Substitutions in a minibinder against a Flavobacterium DinB-like domain-containing protein

The target was a DinB-like domain-containing protein from Flavobacterium: MDITFDITLSSRNNLLAILDTHSLEQLNEIPIGFSNNLIWNVAHVIVVQQMLLYHLSGLPMVIPDELVSRYKRGTRPEKNCTVEELVQIKEFLFSTLEHTKNDFMDGVFENYNAFTTTSGFTVKNVHDAARFNIFHEGVHMGIILQLKKRV

The starting binder was: MKTFFQRFFEFVTSDEKAYLFLVYLGYNYGSLDDDDDDEDLFQFFSNNGEIFDQAYEEFQRLLQ

Predicted starting complex, target first:
Amino acid sequence: MDITFDITLSSRNNLLAILDTHSLEQLNEIPIGFSNNLIWNVAHVIVVQQMLLYHLSGLPMVIPDELVSRYKRGTRPEKNCTVEELVQIKEFLFSTLEHTKNDFMDGVFENYNAFTTTSGFTVKNVHDAARFNIFHEGVHMGIILQLKKRV
Amino acid sequence: MKTFFQRFFEFVTSDEKAYLFLVYLGYNYGSLDDDDDDEDLFQFFSNNGEIFDQAYEEFQRLLQ
Repeated sequence: MDITFDITLSSRNNLLAILDTHSLEQLNEIPIGFSNNLIWNVAHVIVVQQMLLYHLSGLPMVIPDELVSRYKRGTRPEKNCTVEELVQIKEFLFSTLEHTKNDFMDGVFENYNAFTTTSGFTVKNVHDAARFNIFHEGVHMGIILQLKKRV
Repeated sequence: MKTFFQRFFEFVTSDEKAYLFLVYLGYNYGSLDDDDDDEDLFQFFSNNGEIFDQAYEEFQRLLQ
């Protein structure tokens, strides 16, 4: 699990760098041909990590319900992210990872509600979920790199 | 013989270069339009492991 957390930390540092190198206006811009923006993709990574590891373990997520409802799978930007919300998102990039690291060390994850994709791949436990999350974070960073070229 | 899923999970935890390749996959194969389809991209590579391998070779050439 240590390598998984090291890789996820690298992902979160890259996401922070996106937030720190773009204006709030750029972060909120939905470029032509896209359905979302830079800030949506960053917050989406946070929300999905919490859903994969905590919600599917039957545990409370450590992010506000509003963040989940705004940025979960199937959503799109409907109102601009504010400066105050951006500060909150930057904090969650690392606090969610640190919380998860501590919960793995403390043996908090006992049960997992396995889910099976349409391809027949099953995420059977929280360790598989953490690995699948690395794939998800990488994919969204790649999408961010396309988005940033247009803002 | 290892399944695509076993190779994938071993690959993802092998080193930080694996993450960079996943970013490369998102950049070149991720849907830009209307999309929540991490599952579809993962399914595509699970059904087309040779394309995954070819993409990895291409990525390695770009690192030089």

All structures and effects on binding described here were predicted by computer rather than measured.

1. The first step, Asp34Asn, left predicted affinity essentially unchanged. In a binder loop, Asp34 had only grazed target Ser35, whereas Asn34 formed a backbone hydrogen bond to it. Binder Asp38 also gained contact with target His140. Neither addition brought a clear benefit, and the starting design remained the baseline.

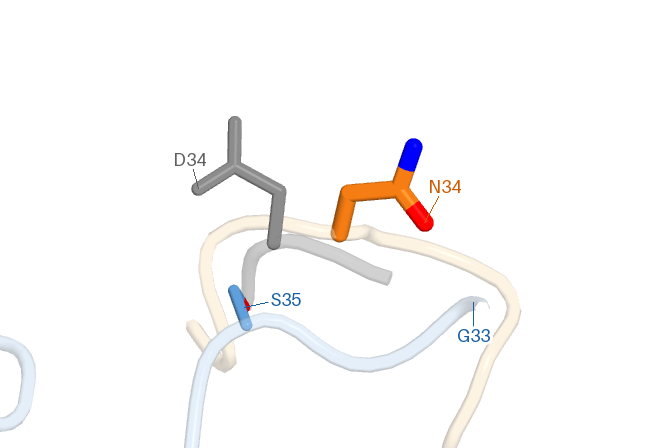
Binder Asp34Asn is shown beside target Gly33 and Ser35, with the old side chain gray, the new one orange and target residues blue. Only one of the repeated predictions is pictured each time, with dashes for its possible hydrogen bonds; the text counts only contacts that most of the models share.

2. Phe8Trp decreased predicted affinity. Phe8, in the binder's first helix, had rested against target Phe135, and the larger indole reached Ile134 as well. The extra bulk may have fitted poorly despite touching more hydrophobic surface, and the phenylalanine stayed.

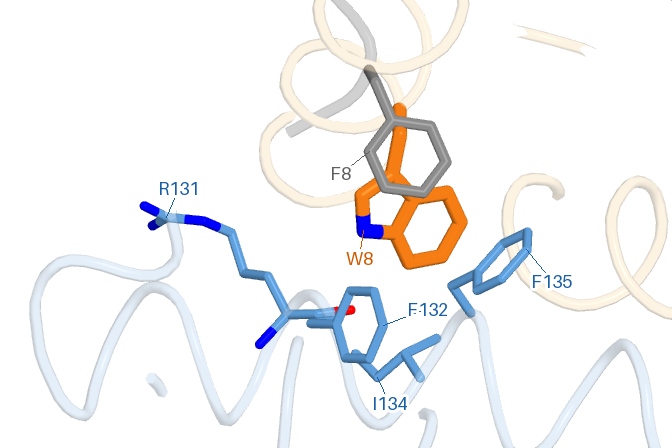
Binder Phe8Trp is shown with target Arg131, Phe132, Ile134 and Phe135.

3. Phe5Leu + Leu22Ile + Leu32Ile made no appreciable difference to predicted affinity. Binder Leu5 preserved the first helix's contact with target Phe121. In the second helix, Ile22 added target Val139 to the leucine's partners, Ile134, Phe135 and Gly138. In the binder loop, Ile32 stayed against target Phe34 but exchanged contact with Gln146 for a backbone-to-backbone hydrogen bond with Ser35. The set was not retained.

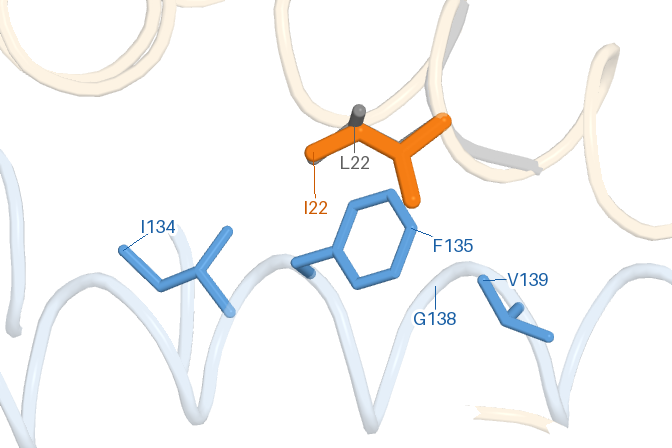
Binder Leu22Ile is shown with target Ile134, Phe135, Gly138 and Val139.

4. With Leu22Ala, predicted affinity increased. The alanine gave up target Ile134, kept Phe135 and Gly138, and picked up Val139. Nearby, binder Tyr19 reached target Ile134, binder Leu25 met target Phe135, and the backbones of binder Val23 and target Gly138 formed a hydrogen bond. A small side chain probably let the helices sit closer than leucine or isoleucine allowed. This design became the baseline.

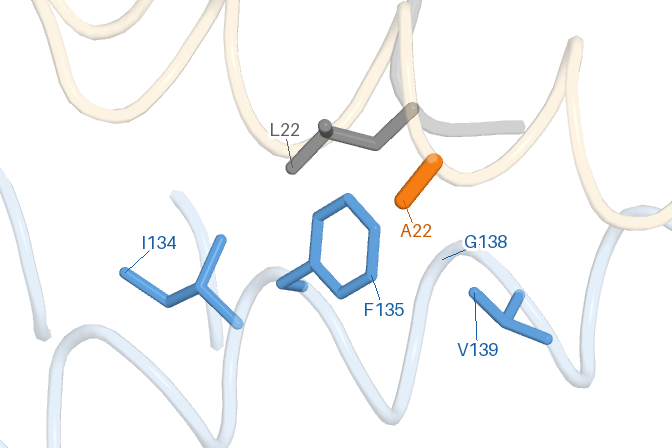
Target Ile134, Phe135, Gly138 and Val139 are drawn around binder Leu22Ala.

5. Val23Thr + Leu25Tyr was expected to reduce affinity sharply. In the binder's second helix, Val23 had lain against target Gly138 and Met141. Threonine kept the Met141 contact but replaced the packing and backbone bond at Gly138 with a side-chain hydrogen bond. Binder Tyr25 lost the leucine's contact with target Phe135. Either burying a hydroxyl or losing hydrophobic packing could have been costly, and both substitutions were discarded.

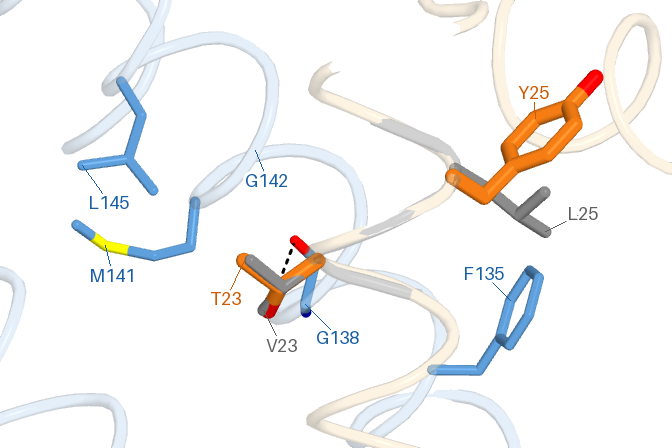
Binder Val23Thr + Leu25Tyr is shown with target Phe135, Gly138, Met141, Gly142 and Leu145.

6. Phe5Leu + Leu32Tyr + Asp37Val increased predicted affinity. Binder Leu5 touched target Phe132 and Phe135 as well as Phe121. Binder Leu32 had no stable partner in the baseline, but Tyr32 lay against target Phe34 and Gln146 and hydrogen-bonded through its backbone to Ser35. In the binder's third helix, position 37 switched from target Arg73 to Ile143, a suitable neighbor for valine. Some packing was lost, including that of binder Leu25 on target Phe135. All three substitutions were carried forward, their separate contributions unresolved.

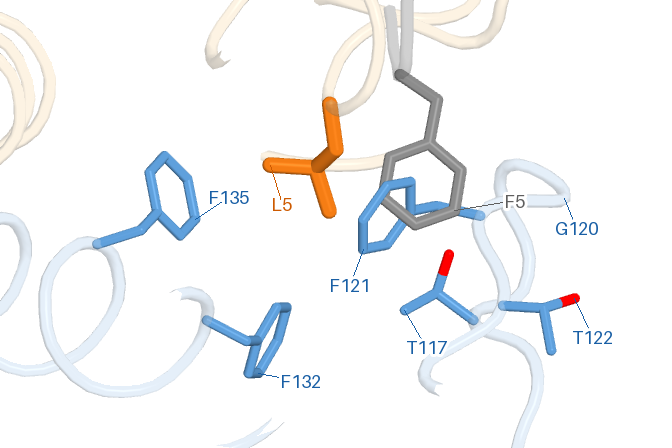
Binder Phe5Leu is shown among target residues including Phe121, Phe132 and Phe135.

7. Tyr19Val + Val23Asp + Asp38Leu caused a large decrease in predicted affinity. In the baseline, binder Tyr19 had touched target Ile7, Ser11 and Gly138 and hydrogen-bonded to Asn14. Binder Val23 had covered target Gly138 and Met141, while binder Asp38 had hydrogen-bonded to target His44, His136 and His140. The variant could not be placed reliably, so its contacts were unknown. Removing a ring, charging a nonpolar site and depriving the histidines of a polar partner were all plausible causes. The baseline stood.

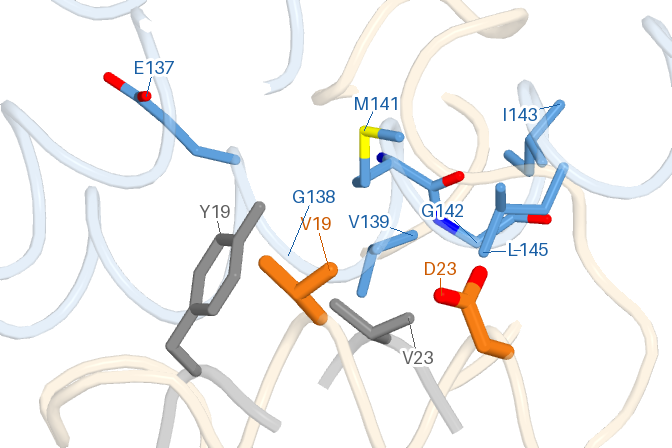
Binder Tyr19Val + Val23Asp is laid onto the earlier design's pose, near target residues including Gly138, Met141 and Gly142.

8. Asp34Ala was expected to enhance affinity. Both residues at this loop position made a backbone hydrogen bond to target Ser35, while binder Asp36 shifted its packing from target Arg73 to Gly74. These small changes did not explain the gain. Nor did charge removal alone, since asparagine had made no difference in the starting design. The alanine joined the baseline.

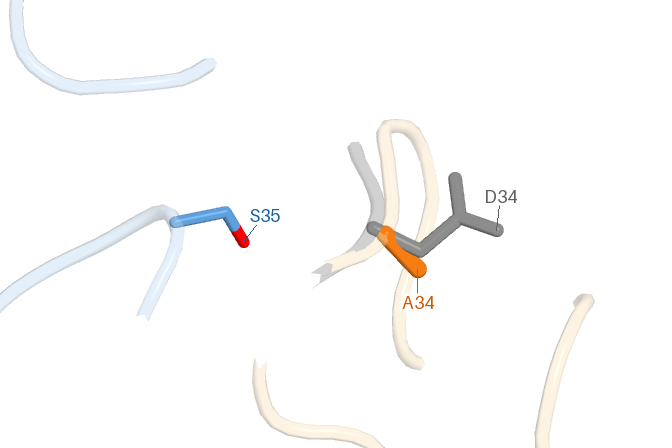
Binder Asp34Ala is shown next to target Ser35.

9. After Phe42Tyr + Gln60Lys, predicted affinity increased. Tyr42, in the binder's third helix, rested on target Phe132 and Phe135 just as phenylalanine had. Position 60, in the fourth helix, had no lasting target contact before or after. Binder Asp36 regained its packing against target Arg73, but the contacts did not reveal which substitution helped. Both were kept.

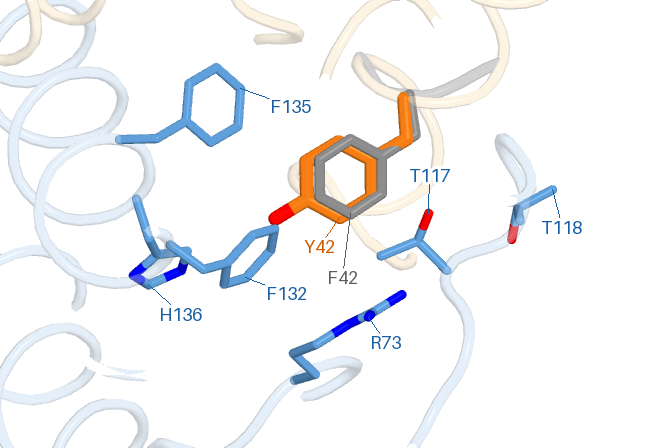
Binder Phe42Tyr is shown with target Arg73, Thr117, Thr118, Phe132, Phe135 and His136.

10. Glu16Gln + Gly26Ala + Asp40Ala left predicted affinity about level. In the binder's second helix, position 16 still touched target Ile7, and Ala26 settled against target Val139 and Gly142, which glycine had only brushed. Binder position 40 had no steady partner either way. Gains elsewhere, such as binder Tyr19 meeting target Met141, may have been offset by losses, such as binder Thr3 leaving target Phe121. The set was dropped.

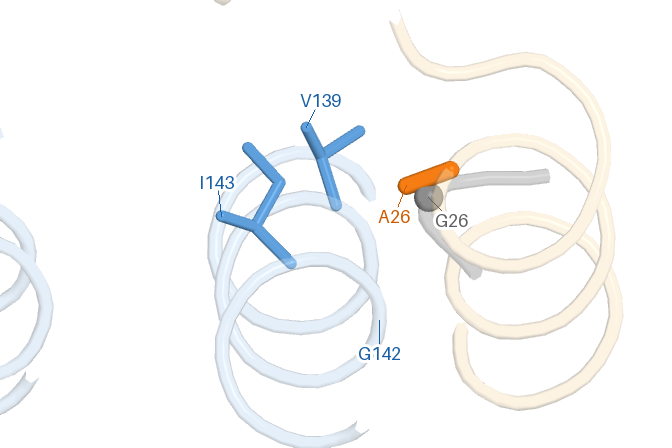
Target Val139, Gly142 and Ile143 are drawn beside binder Gly26Ala.

11. With Glu16Gln + Val23Ala + Ser46Asp, predicted affinity held steady. Binder Gln16 again touched target Ile7. Binder Ala23 kept target Gly138 and gained a backbone hydrogen bond to it, but lost Met141, which binder Tyr19 now reached, perhaps in compensation. In the binder's third helix, Asp46 added a hydrogen bond to target Ser119. The baseline did not change.

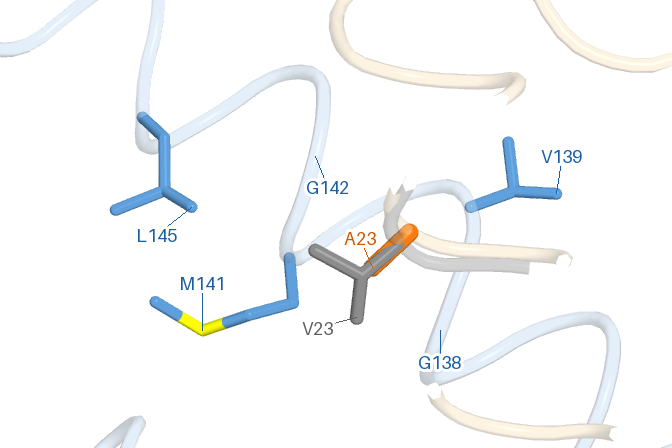
Binder Val23Ala is shown with target Gly138, Val139, Met141, Gly142 and Leu145.

12. Ser46Asp alone had no clear effect on predicted affinity. The aspartate kept serine's contact with target Ser119 and hydrogen-bonded to it, while binder Phe4 lost contact with that same residue. The new bond may merely have repaid that loss and the cost of stripping water from a carboxylate. Serine was retained.

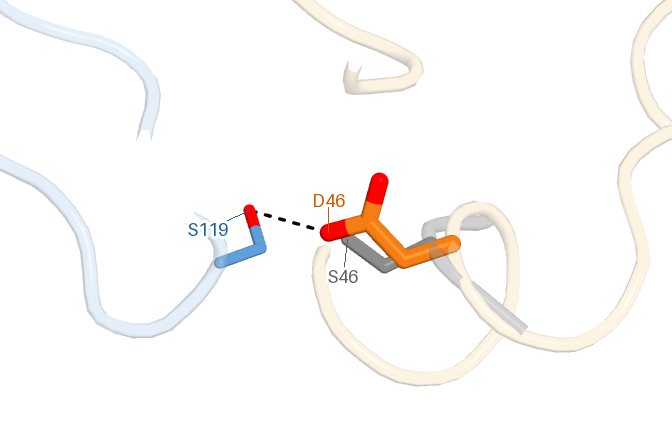
Binder Ser46Asp is shown next to target Ser119.

13. Tyr42Asp was expected to leave affinity much the same. Ring packing on target Phe132 and Phe135 gave way to hydrogen bonds with Thr117 and Ser119, including the latter's backbone. Binder Val37 gained target Val139 and His140, while binder Tyr32 gained a hydrogen bond to target Gln146 and lost one to Ser35. The new interactions apparently made up for the ring, but tyrosine stayed in the baseline.

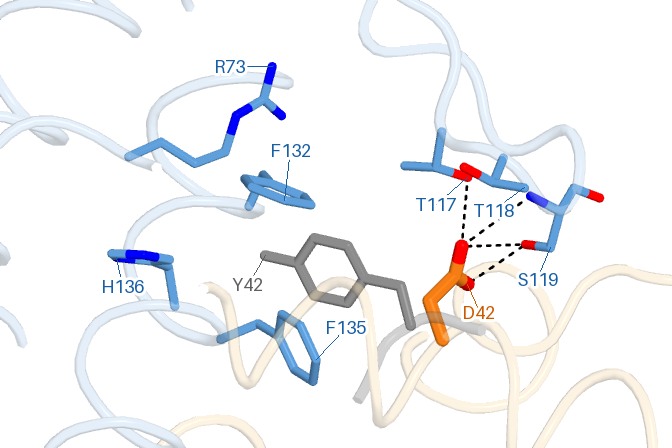
Binder Tyr42Asp is shown among target residues including Thr117, Ser119, Phe132 and Phe135.

14. Tyr19Asn greatly decreased predicted affinity. The tyrosine had reached from the binder's second helix to target Ile7, Ser11, Asn14 and Gly138. Asparagine kept only Ile7 among these, and instead touched target Ile134 and hydrogen-bonded to its backbone. The binder shifted, and its Thr3 and Leu5 also lost contacts. The long aromatic side chain therefore seemed to help hold the whole binder in position, and it was retained.

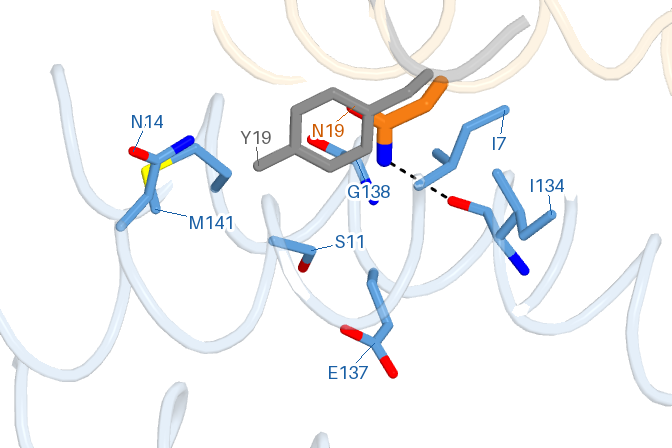
Binder Tyr19Asn is shown among target residues including Ile7, Ser11, Asn14, Ile134 and Gly138.

15. Tyr42Asn was expected to reduce affinity. Like aspartate, asparagine left target Phe132 and Phe135 for hydrogen bonds with Thr117 and Ser119, but it lacked the bond to the Ser119 backbone. Since aspartate had been tolerated, losing the ring could not be the whole explanation, and the neutral amide probably compensated less well than the carboxylate. The substitution was rejected.

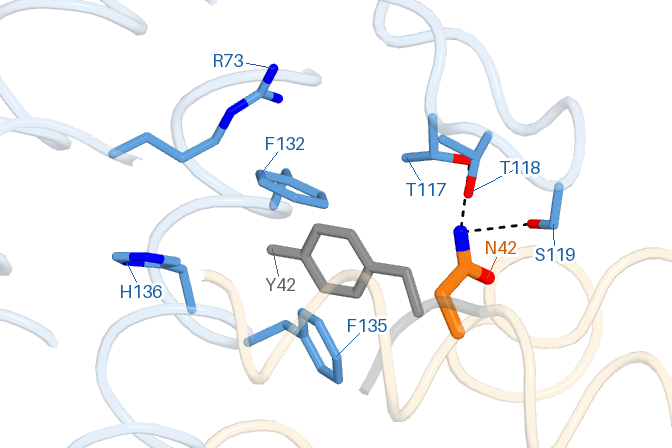
Binder Tyr42Asn is shown among target residues including Thr117, Ser119, Phe132 and Phe135.

16. With Ala18Leu, predicted affinity decreased. Ala18, in the binder's second helix, had scarcely reached target Ile134, whereas leucine pressed against Arg131, Ile134 and Phe135. However, binder Leu5 lost target Phe132, and binder Asp15 lost target Ile7. The added bulk may have wedged neighboring contacts apart, and alanine was kept.

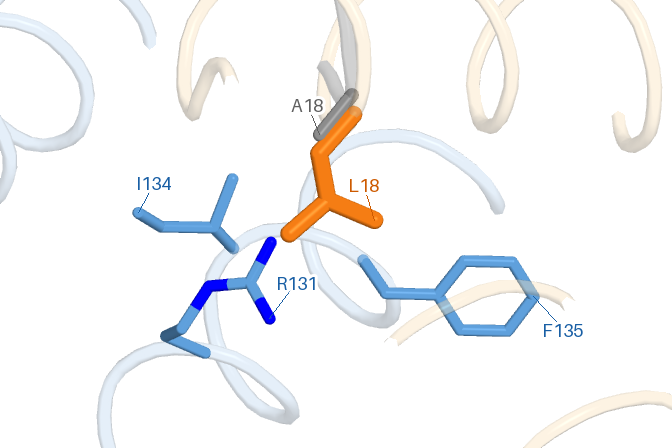
Binder Ala18Leu is shown with target Arg131, Ile134 and Phe135.

The best design overall came from step 9, with predicted affinity far above that of the start and a confidently modelled interface. It carried Phe5Leu + Leu22Ala + Leu32Tyr + Asp34Ala + Asp37Val + Phe42Tyr + Gln60Lys.

Its sequence was: MKTFLQRFFEFVTSDEKAYLFAVYLGYNYGSYDADDVDEDLYQFFSNNGEIFDQAYEEFKRLLQ

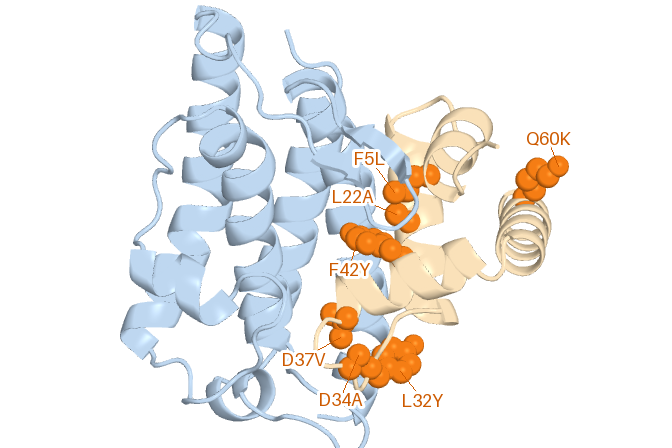
The whole final complex is shown with the target pale blue, the binder pale orange and side chains that differ from the start as orange spheres.

For this target, the predictions favored a binder helix lying close against target Gly138, with small alanines at binder positions 18 and 22 and a compact nonpolar residue at 23. Binder Tyr19, reaching target Ile7, Ser11 and Asn14, was the best-supported anchor. Binder Tyr27, never varied, extended this face to target Leu145, Gln146 and Lys149.

The target's aromatic patch of Phe121, Phe132 and Phe135 was covered by hydrophobic binder side chains, including Leu5, Phe8, Phe9 and Tyr42, although position 42 also accepted a hydrogen-bonding aspartate. The favored binder loop carried Tyr32 and Ala34, both bonded through their backbones to target Ser35, and was followed by Val37, which ended up against target Trp40. Acidic residues served the polar region, with binder Asp36 and Glu39 forming salt bridges to target Arg73 and binder Asp38 engaging target His44, His136 and His140, though none was tested alone.

The predictions disfavored extra bulk at binder positions 8, 18 and 22, a short side chain at 19, and asparagine at 42. Polar residues at 23 also looked risky, but appeared only alongside other substitutions. Overall, the predictions favored a close fit that preserved neighboring interactions over simply adding contacts or hydrogen bonds.